A phenylalanine on a β-strand marks a site on the DUF1488 domain-containing protein from Cupriavidus, among neighboring strands, loops and helical residues. A nanobody was mutated against this target, and each candidate was compared with the incumbent, the best design up to that point. Structures and effects on binding were computed, not measured.

Target: MSTAFLIFNPAPSEDGEQIGFSIAANGEDRSGFVSRSALDELAQGQIGSHLDIFERNLDRIQEVALQKWSEDPSLNPLMLGDHDF

Starting nanobody: EVQLVESGGGLVEAGGSLRLSCVASGLTTSNYALAWFRQVPGQEREFVSHIRWSSGSTYYADSVKGRFTISRDNAKNAMYLQMNELKPDDTAVYYCAAIAFDPGSGPFGRVIWFWGQGTQVTVSS

The two are predicted to dock like this:
């Protein structure tokens, strides 16, 4: 089963431990966050800010977010940790 | 003002093809995606496909994967849905949607949905 699921507006959290983002899904808005540890996992040694790493990996982050949301559509905000990758 | 105008719907026999068009106007140069949804009367709106403007990345609902192809023409501000191997279950009103990020006047932006009026697709057996 598939749904519209798009990520917009990534930005660092104020404490720098997460990247927050907006989710457009099925005509509704939700919030999501990806942790520093998940971004470090995605980076695989690449150089860049966490926002740079997020933007380079947007397609993968969106894929994982959709899968997690599909398993529990009640999640809001949607929290992505290193275990999700 | 954002406007989305669908066209290309009609009656077609099963196994046939149709190409839907959506012409968008009023969108600024920002992060957005264009999408197709469909709705059968009495049922909830169903996602069909979307295309992200900036990357060209596409995504399809499982029910249409392999049969439908979404594309866009930047010069015409148009999105297309090529529908092949049509089945009676594809009968619905097809809607164009735009999903855009609006930075607004506040410290945070918001996601905004724009919808077209719909075009009827009927697939006979």
């Amino acid at each position: 089963m598939s749904t519209a699921f798009l990520i917009f507006n990534p930005a660092p959290s104020e404490d720098g431990e997460q990247i927050g983002f907006s989710i457009a899904a099925n005509g509704e808005d939700r919030s999501g966050f990806v942790s520093r540890s998940a971004l470090d996992e995605l980076a695989q040694g690449q150089i860049g800010s966490h926002l740079d790493i997020f933007e380079r990996n947007l397609d993968r982050i969106q894929e994982v977010a959709l899968q997690k949301w599909s398993e529990d559509p009640s999640l809001n905000p949607l929290m992505l940790g290193d275990h999700d990758f | 003002e954002v406007q989305l105008v669908e066209s290309g719907g009609g009656l077609v026999e099963a196994g046939g093809s149709l190409r839907l068009s959506c012409v968008a106007s009023g969108l600024t140069t920002s992060n957005y995606a264009l999408a197709w949804f469909r709705q059968v009367p009495g049922q909830e709106r169903e996602f069909v496909s979307h295309i992200r403007w900036s990357s060209g990345s596409t995504y399809y609902a499982d029910s249409v994967k392999g049969r439908f192809t979404i594309s866009r023409d930047n010069a015409k501000n148009a999105m297309y849905l090529q529908m092949n191997e049509l089945k009676p279950d594809d009968t619905a009103v097809y809607y164009c949607a735009a999903i855009a990020f609006d930075p607004g006047s506040g410290p945070f932006g918001r996601v905004i949905w724009f919808w077209g009026q719909g075009t009827q697709v009927t697939v006979s057996s």

Numbering is sequential along each chain, without an antibody scheme. All mutations were in the nanobody.

## Candidate 1: position 52

R52H, in CDR2, was predicted to be deleterious. Histidine is shorter than arginine and usually uncharged, but neither this candidate nor the starting design could be placed reliably on the target, so contacts offered no explanation.

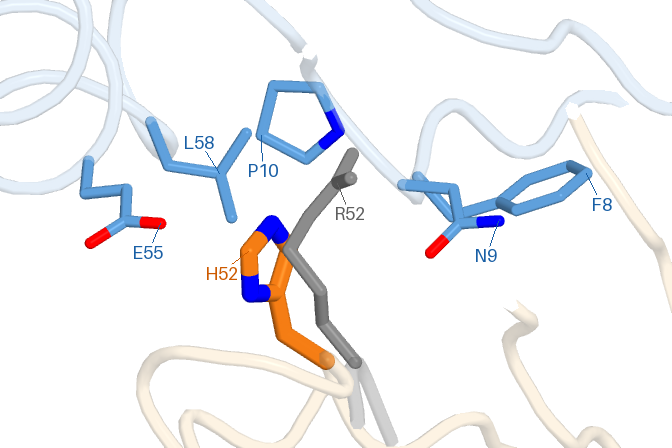
R52H near target Phe8, Asn9 and Leu58, with the old binder overlaid on the new pose, the old side chain gray, the new orange and target residues blue. Each close-up shows one of several predicted models, with close polar atoms joined by dashes; the description keeps to bonds found in a majority of the models.

## Candidate 2: positions 109 and 113

Predicted affinity decreased with G109T/W113E. The pair constrained the CDR3 backbone and traded an aromatic ring for a charge, but the binding mode remained uncertain and the cause unknown.

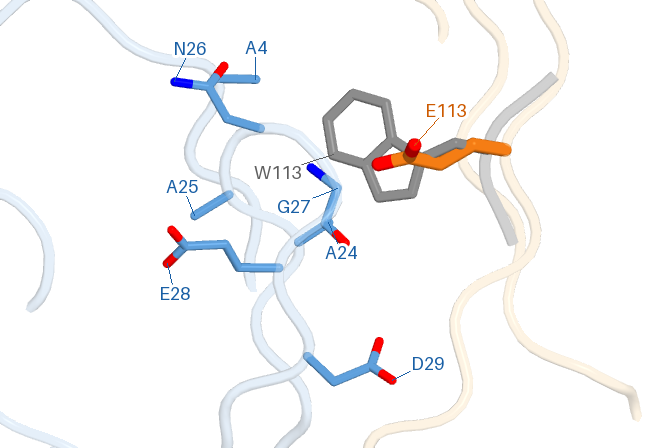
W113E near target Ala4, Ala24 and Gly27.

## Candidate 3: positions 103 and 111

P103S/V111A, in CDR3, was predicted to improve binding greatly and became the incumbent. A defined complex emerged, with Ala111 against target Phe8, while Ser103 made no persistent contact. A smaller side chain may have fitted better beside the ring, or losing proline may have freed the loop.

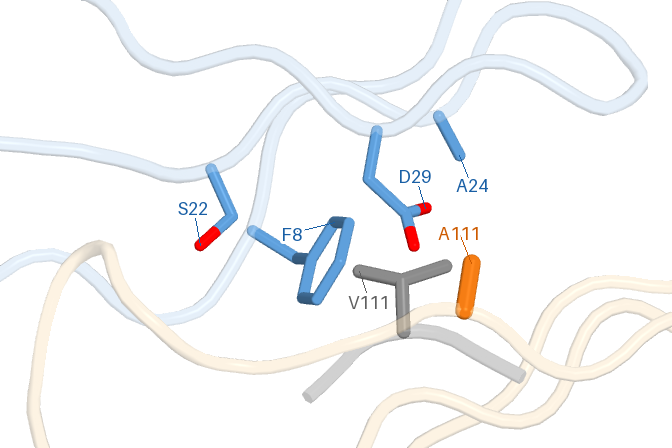
V111A near target Phe8, Ser22, Ala24 and Asp29.

## Candidate 4: positions 101 and 106

F101L/G106L was computed to be unfavorable. Phe101 had lain against target Leu6 and Phe8, whereas leucine reached only Phe8. Leu106 lost glycine's slight contacts with target Asn9, Ala11 and Ser22, and nearby backbone hydrogen bonds to Asn9 and Ser22 disappeared. Either mutation could have been responsible.

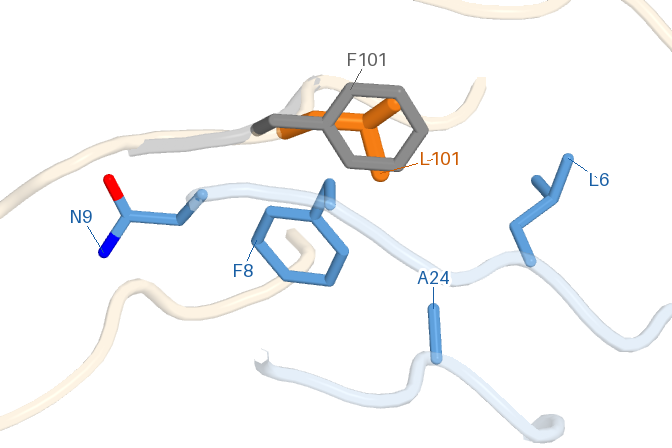
F101L near target Leu6 and Phe8.

## Candidate 5: position 108

Predicted affinity increased with F108G, which was carried forward. Phenylalanine had only grazed target Ser22, whereas the glycine backbone hydrogen-bonded to target Ser22 and Ser31. Nanobody Pro107 lost its bond to Ser22, but Phe37, Arg52 and Asp102 gained contacts with target Ala4, Leu6 and Asn9, respectively. Removing an underused ring probably let the loop settle against these small polar residues.

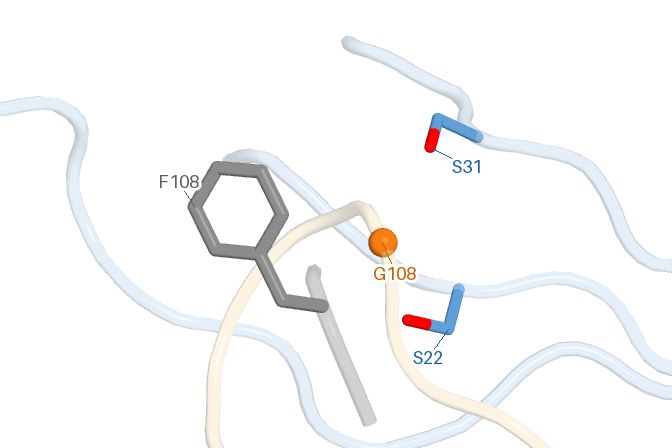
F108G near target Ser22 and Ser31.

## Candidate 6: position 105

S105T was predicted to be neutral and was not kept. Both residues merely brushed target Asn9 and Ala11, so the added methyl group apparently had little to engage.

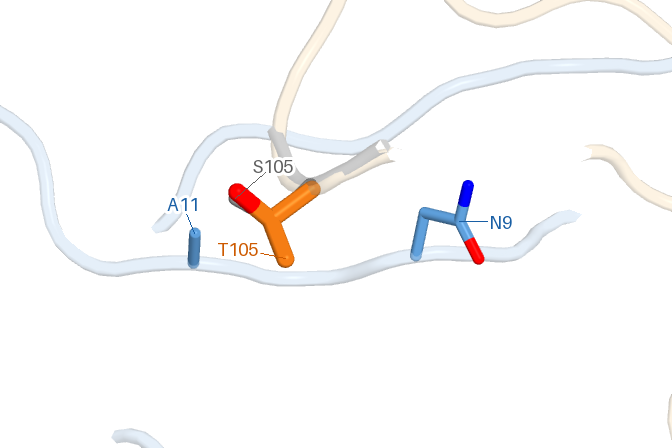
S105T near target Asn9 and Ala11.

## Candidate 7: positions 106 and 107

With G106R/P107S, predicted affinity was much lower. Gly106 had made backbone hydrogen bonds to target Asn9 and Ser22; arginine only skimmed Asn9 and Ala11. Ser107 bonded to Ser22 through its backbone but gave up proline's packing against target Gly20, Ser31 and Phe33. Other bonds to Asn9 also vanished, suggesting a loop no longer closely seated.

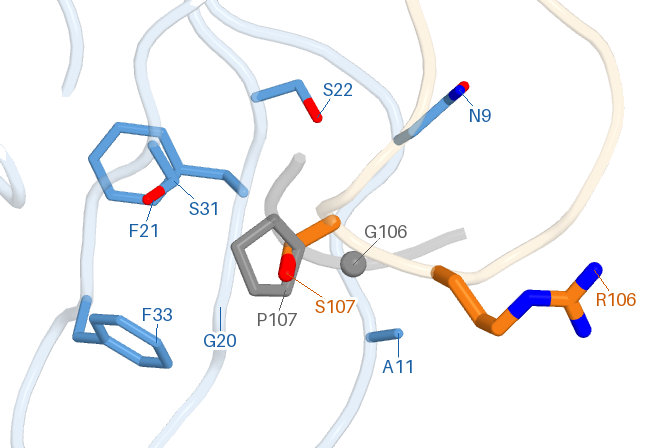
G106R/P107S near target Asn9, Gly20, Ser22 and Phe33.

## Candidate 8: positions 101 and 104

F101L/G104T was predicted to impair binding. Thr104 preserved glycine's backbone bond to target Asn9, but Leu101 again missed target Leu6, and nanobody Ala111 lost target Phe8. Thinner hydrophobic packing was a plausible cause, although neither mutation was tested alone.

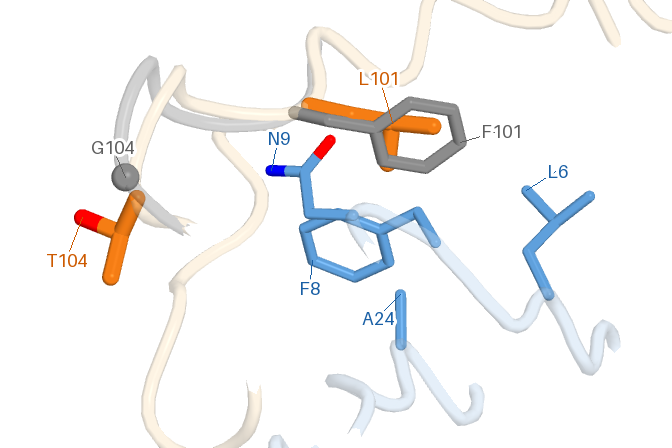
F101L/G104T near target Leu6, Phe8 and Asn9.

## Candidate 9: position 101

F101I was computed to be strongly unfavorable. Isoleucine touched target Phe8 and Asn9 instead of Leu6 and Phe8, and the nanobody shifted. Its Ala33 moved from Leu6 to Phe8, its Asn31 lost Asn9, and its Arg52 lost target Leu58. This single mutation suggested that bridging Leu6 and Phe8 took a broad aromatic ring, with hydrophobicity alone insufficient.

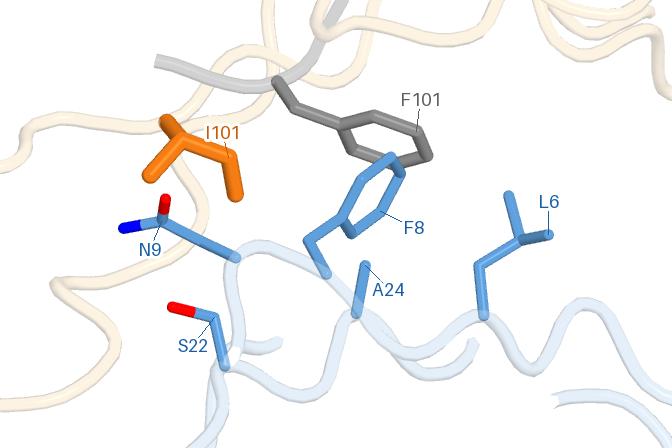
F101I near target Leu6, Phe8 and Asn9.

## Candidate 10: positions 99 and 101

Predicted affinity decreased sharply with I99L/F101D, and no reliable complex remained. Both original residues had covered target Leu6, and Phe101 also covered Phe8. A carboxylate would be costly to bury there, though the reshaped side chain at 99 may have contributed.

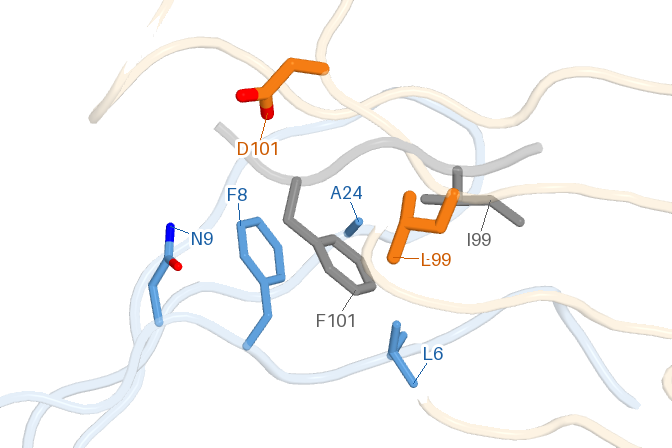
I99L/F101D near target Leu6 and Phe8.

## Candidate 11: positions 106 and 111

G106L/A111T was predicted to be highly deleterious, leaving the binding mode unresolved. Gly106 had bonded to target Asn9 and Ser22, and Ala111 had rested against target Phe8. Both positions probably lay too close to the target for extra bulk.

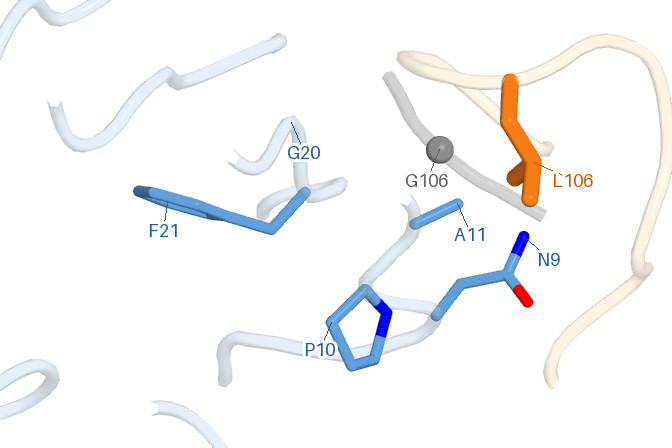
G106L near target Asn9, Ala11 and Gly20.

## Candidate 12: position 107

P107L lowered predicted affinity. Leucine kept proline's contacts with target Gly20 and Phe33 but exchanged Ser31 for Ala11. Nanobody Asp102 and Gly104 lost hydrogen bonds to target Asn9, and Phe37 lost target Ala4. The longer side chain may have displaced the loop.

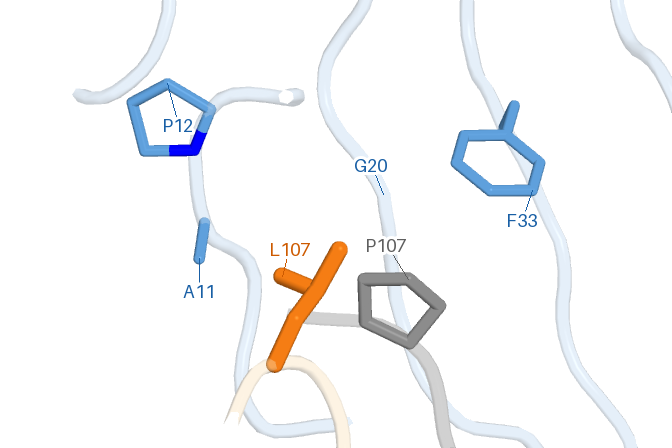
P107L near target Ala11, Gly20 and Phe33, with the old binder overlaid on the new pose.

## Candidate 13: positions 100 and 105

A100E/S105G left predicted affinity essentially unchanged, and the incumbent stayed. Neither residue at 100 engaged the target consistently, and Gly105, like serine, only brushed target Asn9 and Ala11. Both positions appeared peripheral.

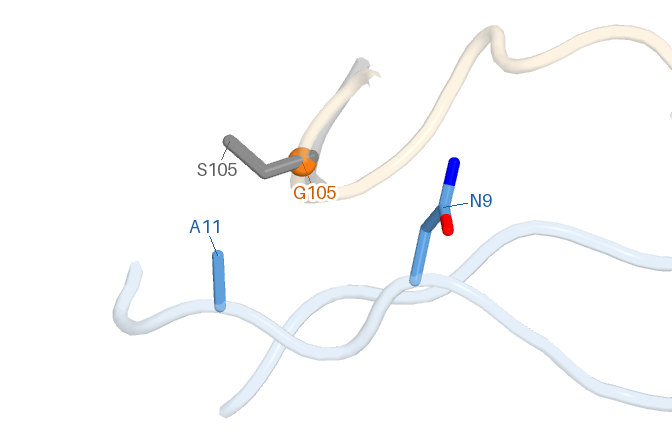
S105G near target Asn9 and Ala11.

## Candidate 14: positions 101 and 107

Predicted affinity was lower for F101L/P107S. Leu101 again lacked target Leu6. Ser107 kept contact with target Ser31 and Phe33 and added a backbone bond to Ser31, but lost Gly20. Nanobody Asn31 and Asp102 released target Asn9, and gains elsewhere, including a bond from Ser103 to Asn9, apparently did not compensate.

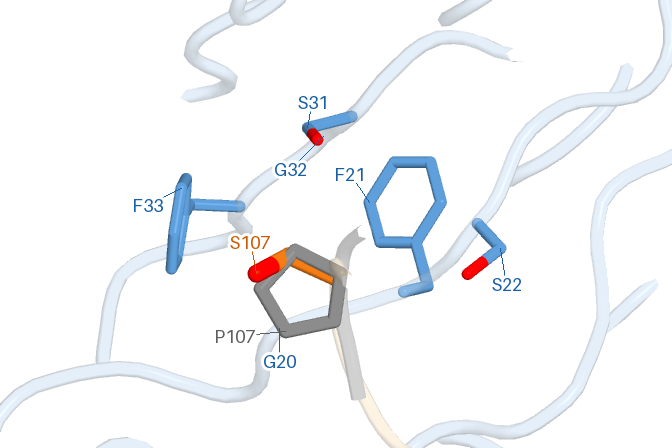
P107S near target Gly20, Ser31 and Phe33.

## Candidate 15: positions 104 and 110

G104I/R110L was predicted to impair binding. Local contacts did not explain this: position 104 kept its backbone bond to target Asn9, and position 110 still grazed target Phe8 and Asp29. Farther away, nanobody Ala33 and Arg52 lost target Leu6, and Ser57 lost target Asp59, although His50 gained a bond to target Gln62.

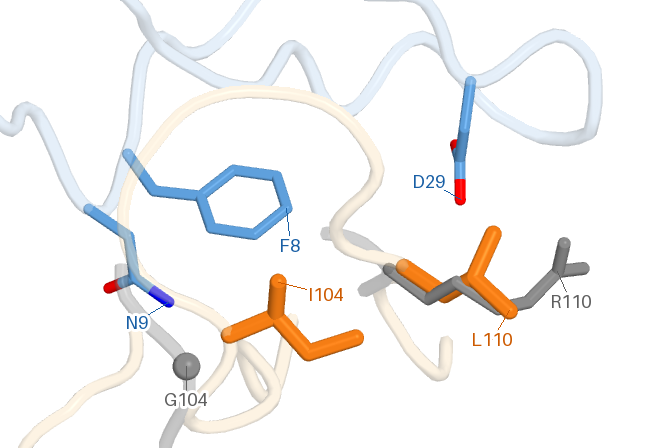
G104I/R110L near target Phe8, Asn9 and Asp29.

## Candidate 16: positions 107 and 112

P107T/I112S was predicted to be beneficial and replaced the incumbent. Threonine, compact like proline, preserved packing against target Gly20, Ser31 and Phe33, while position 112 remained without lasting contact. Nanobody Gly106 gained a backbone-to-backbone bond with target Ser22, and Arg110 settled against target Asp29, although Gly108 lost its bonds and Asp102 lost a bond to target Asn9. The loop may have found a better fit, but neither mutation could be credited alone.

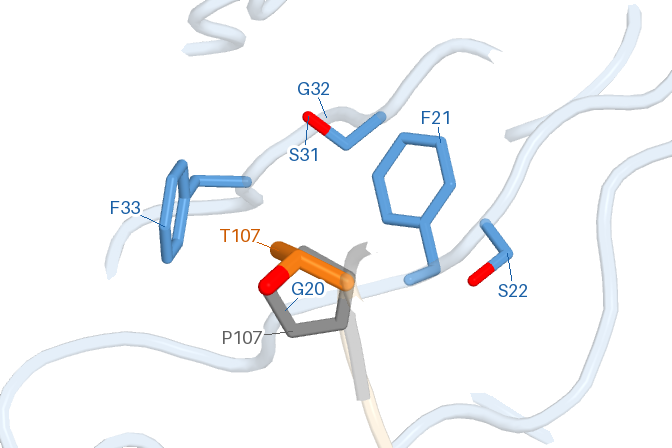
P107T near target Gly20, Ser31 and Phe33.

## Candidate 17: positions 104 and 113

G104D/W113S caused a large decrease in predicted affinity, and the nanobody could no longer be placed with confidence. Trp113 had covered target Ala4, Ala24 and Gly27, small residues that leave room for a broad ring. Serine could hardly fill that space, though aspartate may also have disturbed the backbone bond from position 104 to target Asn9.

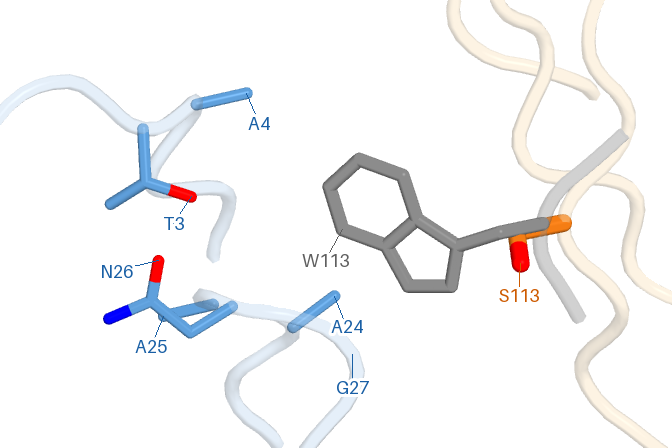
W113S near target Ala4, Ala24 and Gly27, with the variant overlaid on the earlier design's pose.

## Candidate 18: positions 101 and 107

F101L/T107S was computed to be unfavorable. Leucine lost target Leu6, and serine, lacking threonine's methyl group, lost target Gly20 while gaining a backbone bond to target Ser31. Nanobody Ser103 replaced Asn31 and Asp102 in bonding to target Asn9, and Trp113 lost target Ala24. Reduced packing at either mutated position could have explained the result.

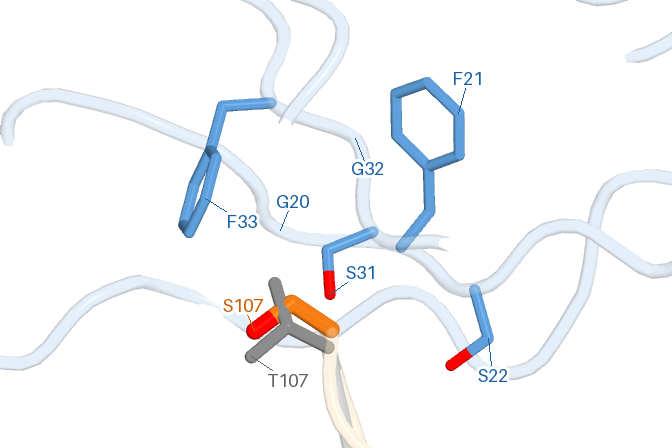
T107S near target Gly20, Ser31 and Phe33.

## What the target favors

Candidate 16 was the best overall, carrying P103S, P107T, F108G, V111A and I112S. Its modelled interface was well defined and its predicted affinity much higher than at the start.

Final nanobody: EVQLVESGGGLVEAGGSLRLSCVASGLTTSNYALAWFRQVPGQEREFVSHIRWSSGSTYYADSVKGRFTISRDNAKNAMYLQMNELKPDDTAVYYCAAIAFDSGSGTGGRASWFWGQGTQVTVSS

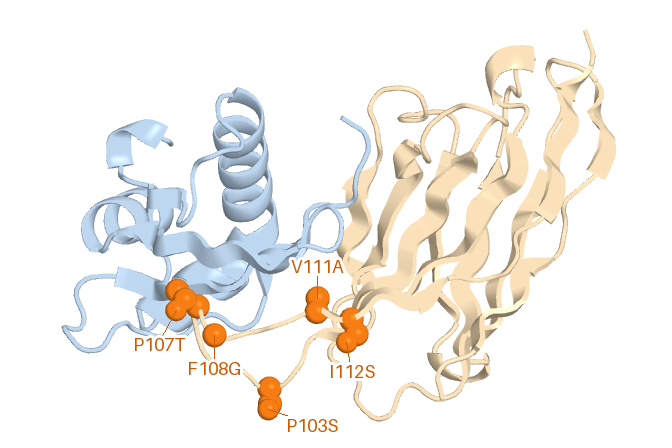
The final complex, with the target pale blue, the nanobody pale orange and the side chains that differ from the start as orange spheres.

The predictions favored a hydrophobic cover for target Leu6 and Phe8, with nanobody Phe101 spanning both, Ile99 against Leu6 and a small alanine at 111 beside Phe8. They also favored keeping Trp113 over the target's small Ala4, Ala24 and Gly27. Outside CDR3, nanobody Arg52 touched target Leu6 and Leu58 and bonded to Ile7 and Gln62, while framework Phe37 and Phe47 met the target's N-terminus.

Around target Asn9 and Ser22, the models favored close backbone hydrogen bonding, with glycine at nanobody positions 104, 106 and 108, and a compact threonine or proline at 107 against target Gly20, Ser31 and Phe33. Positions 100 and 105 appeared tolerant. The predictions argued against aliphatic or charged replacements for Phe101, leucine or serine at 107, and added bulk at those glycines, although much of this evidence came from paired mutations.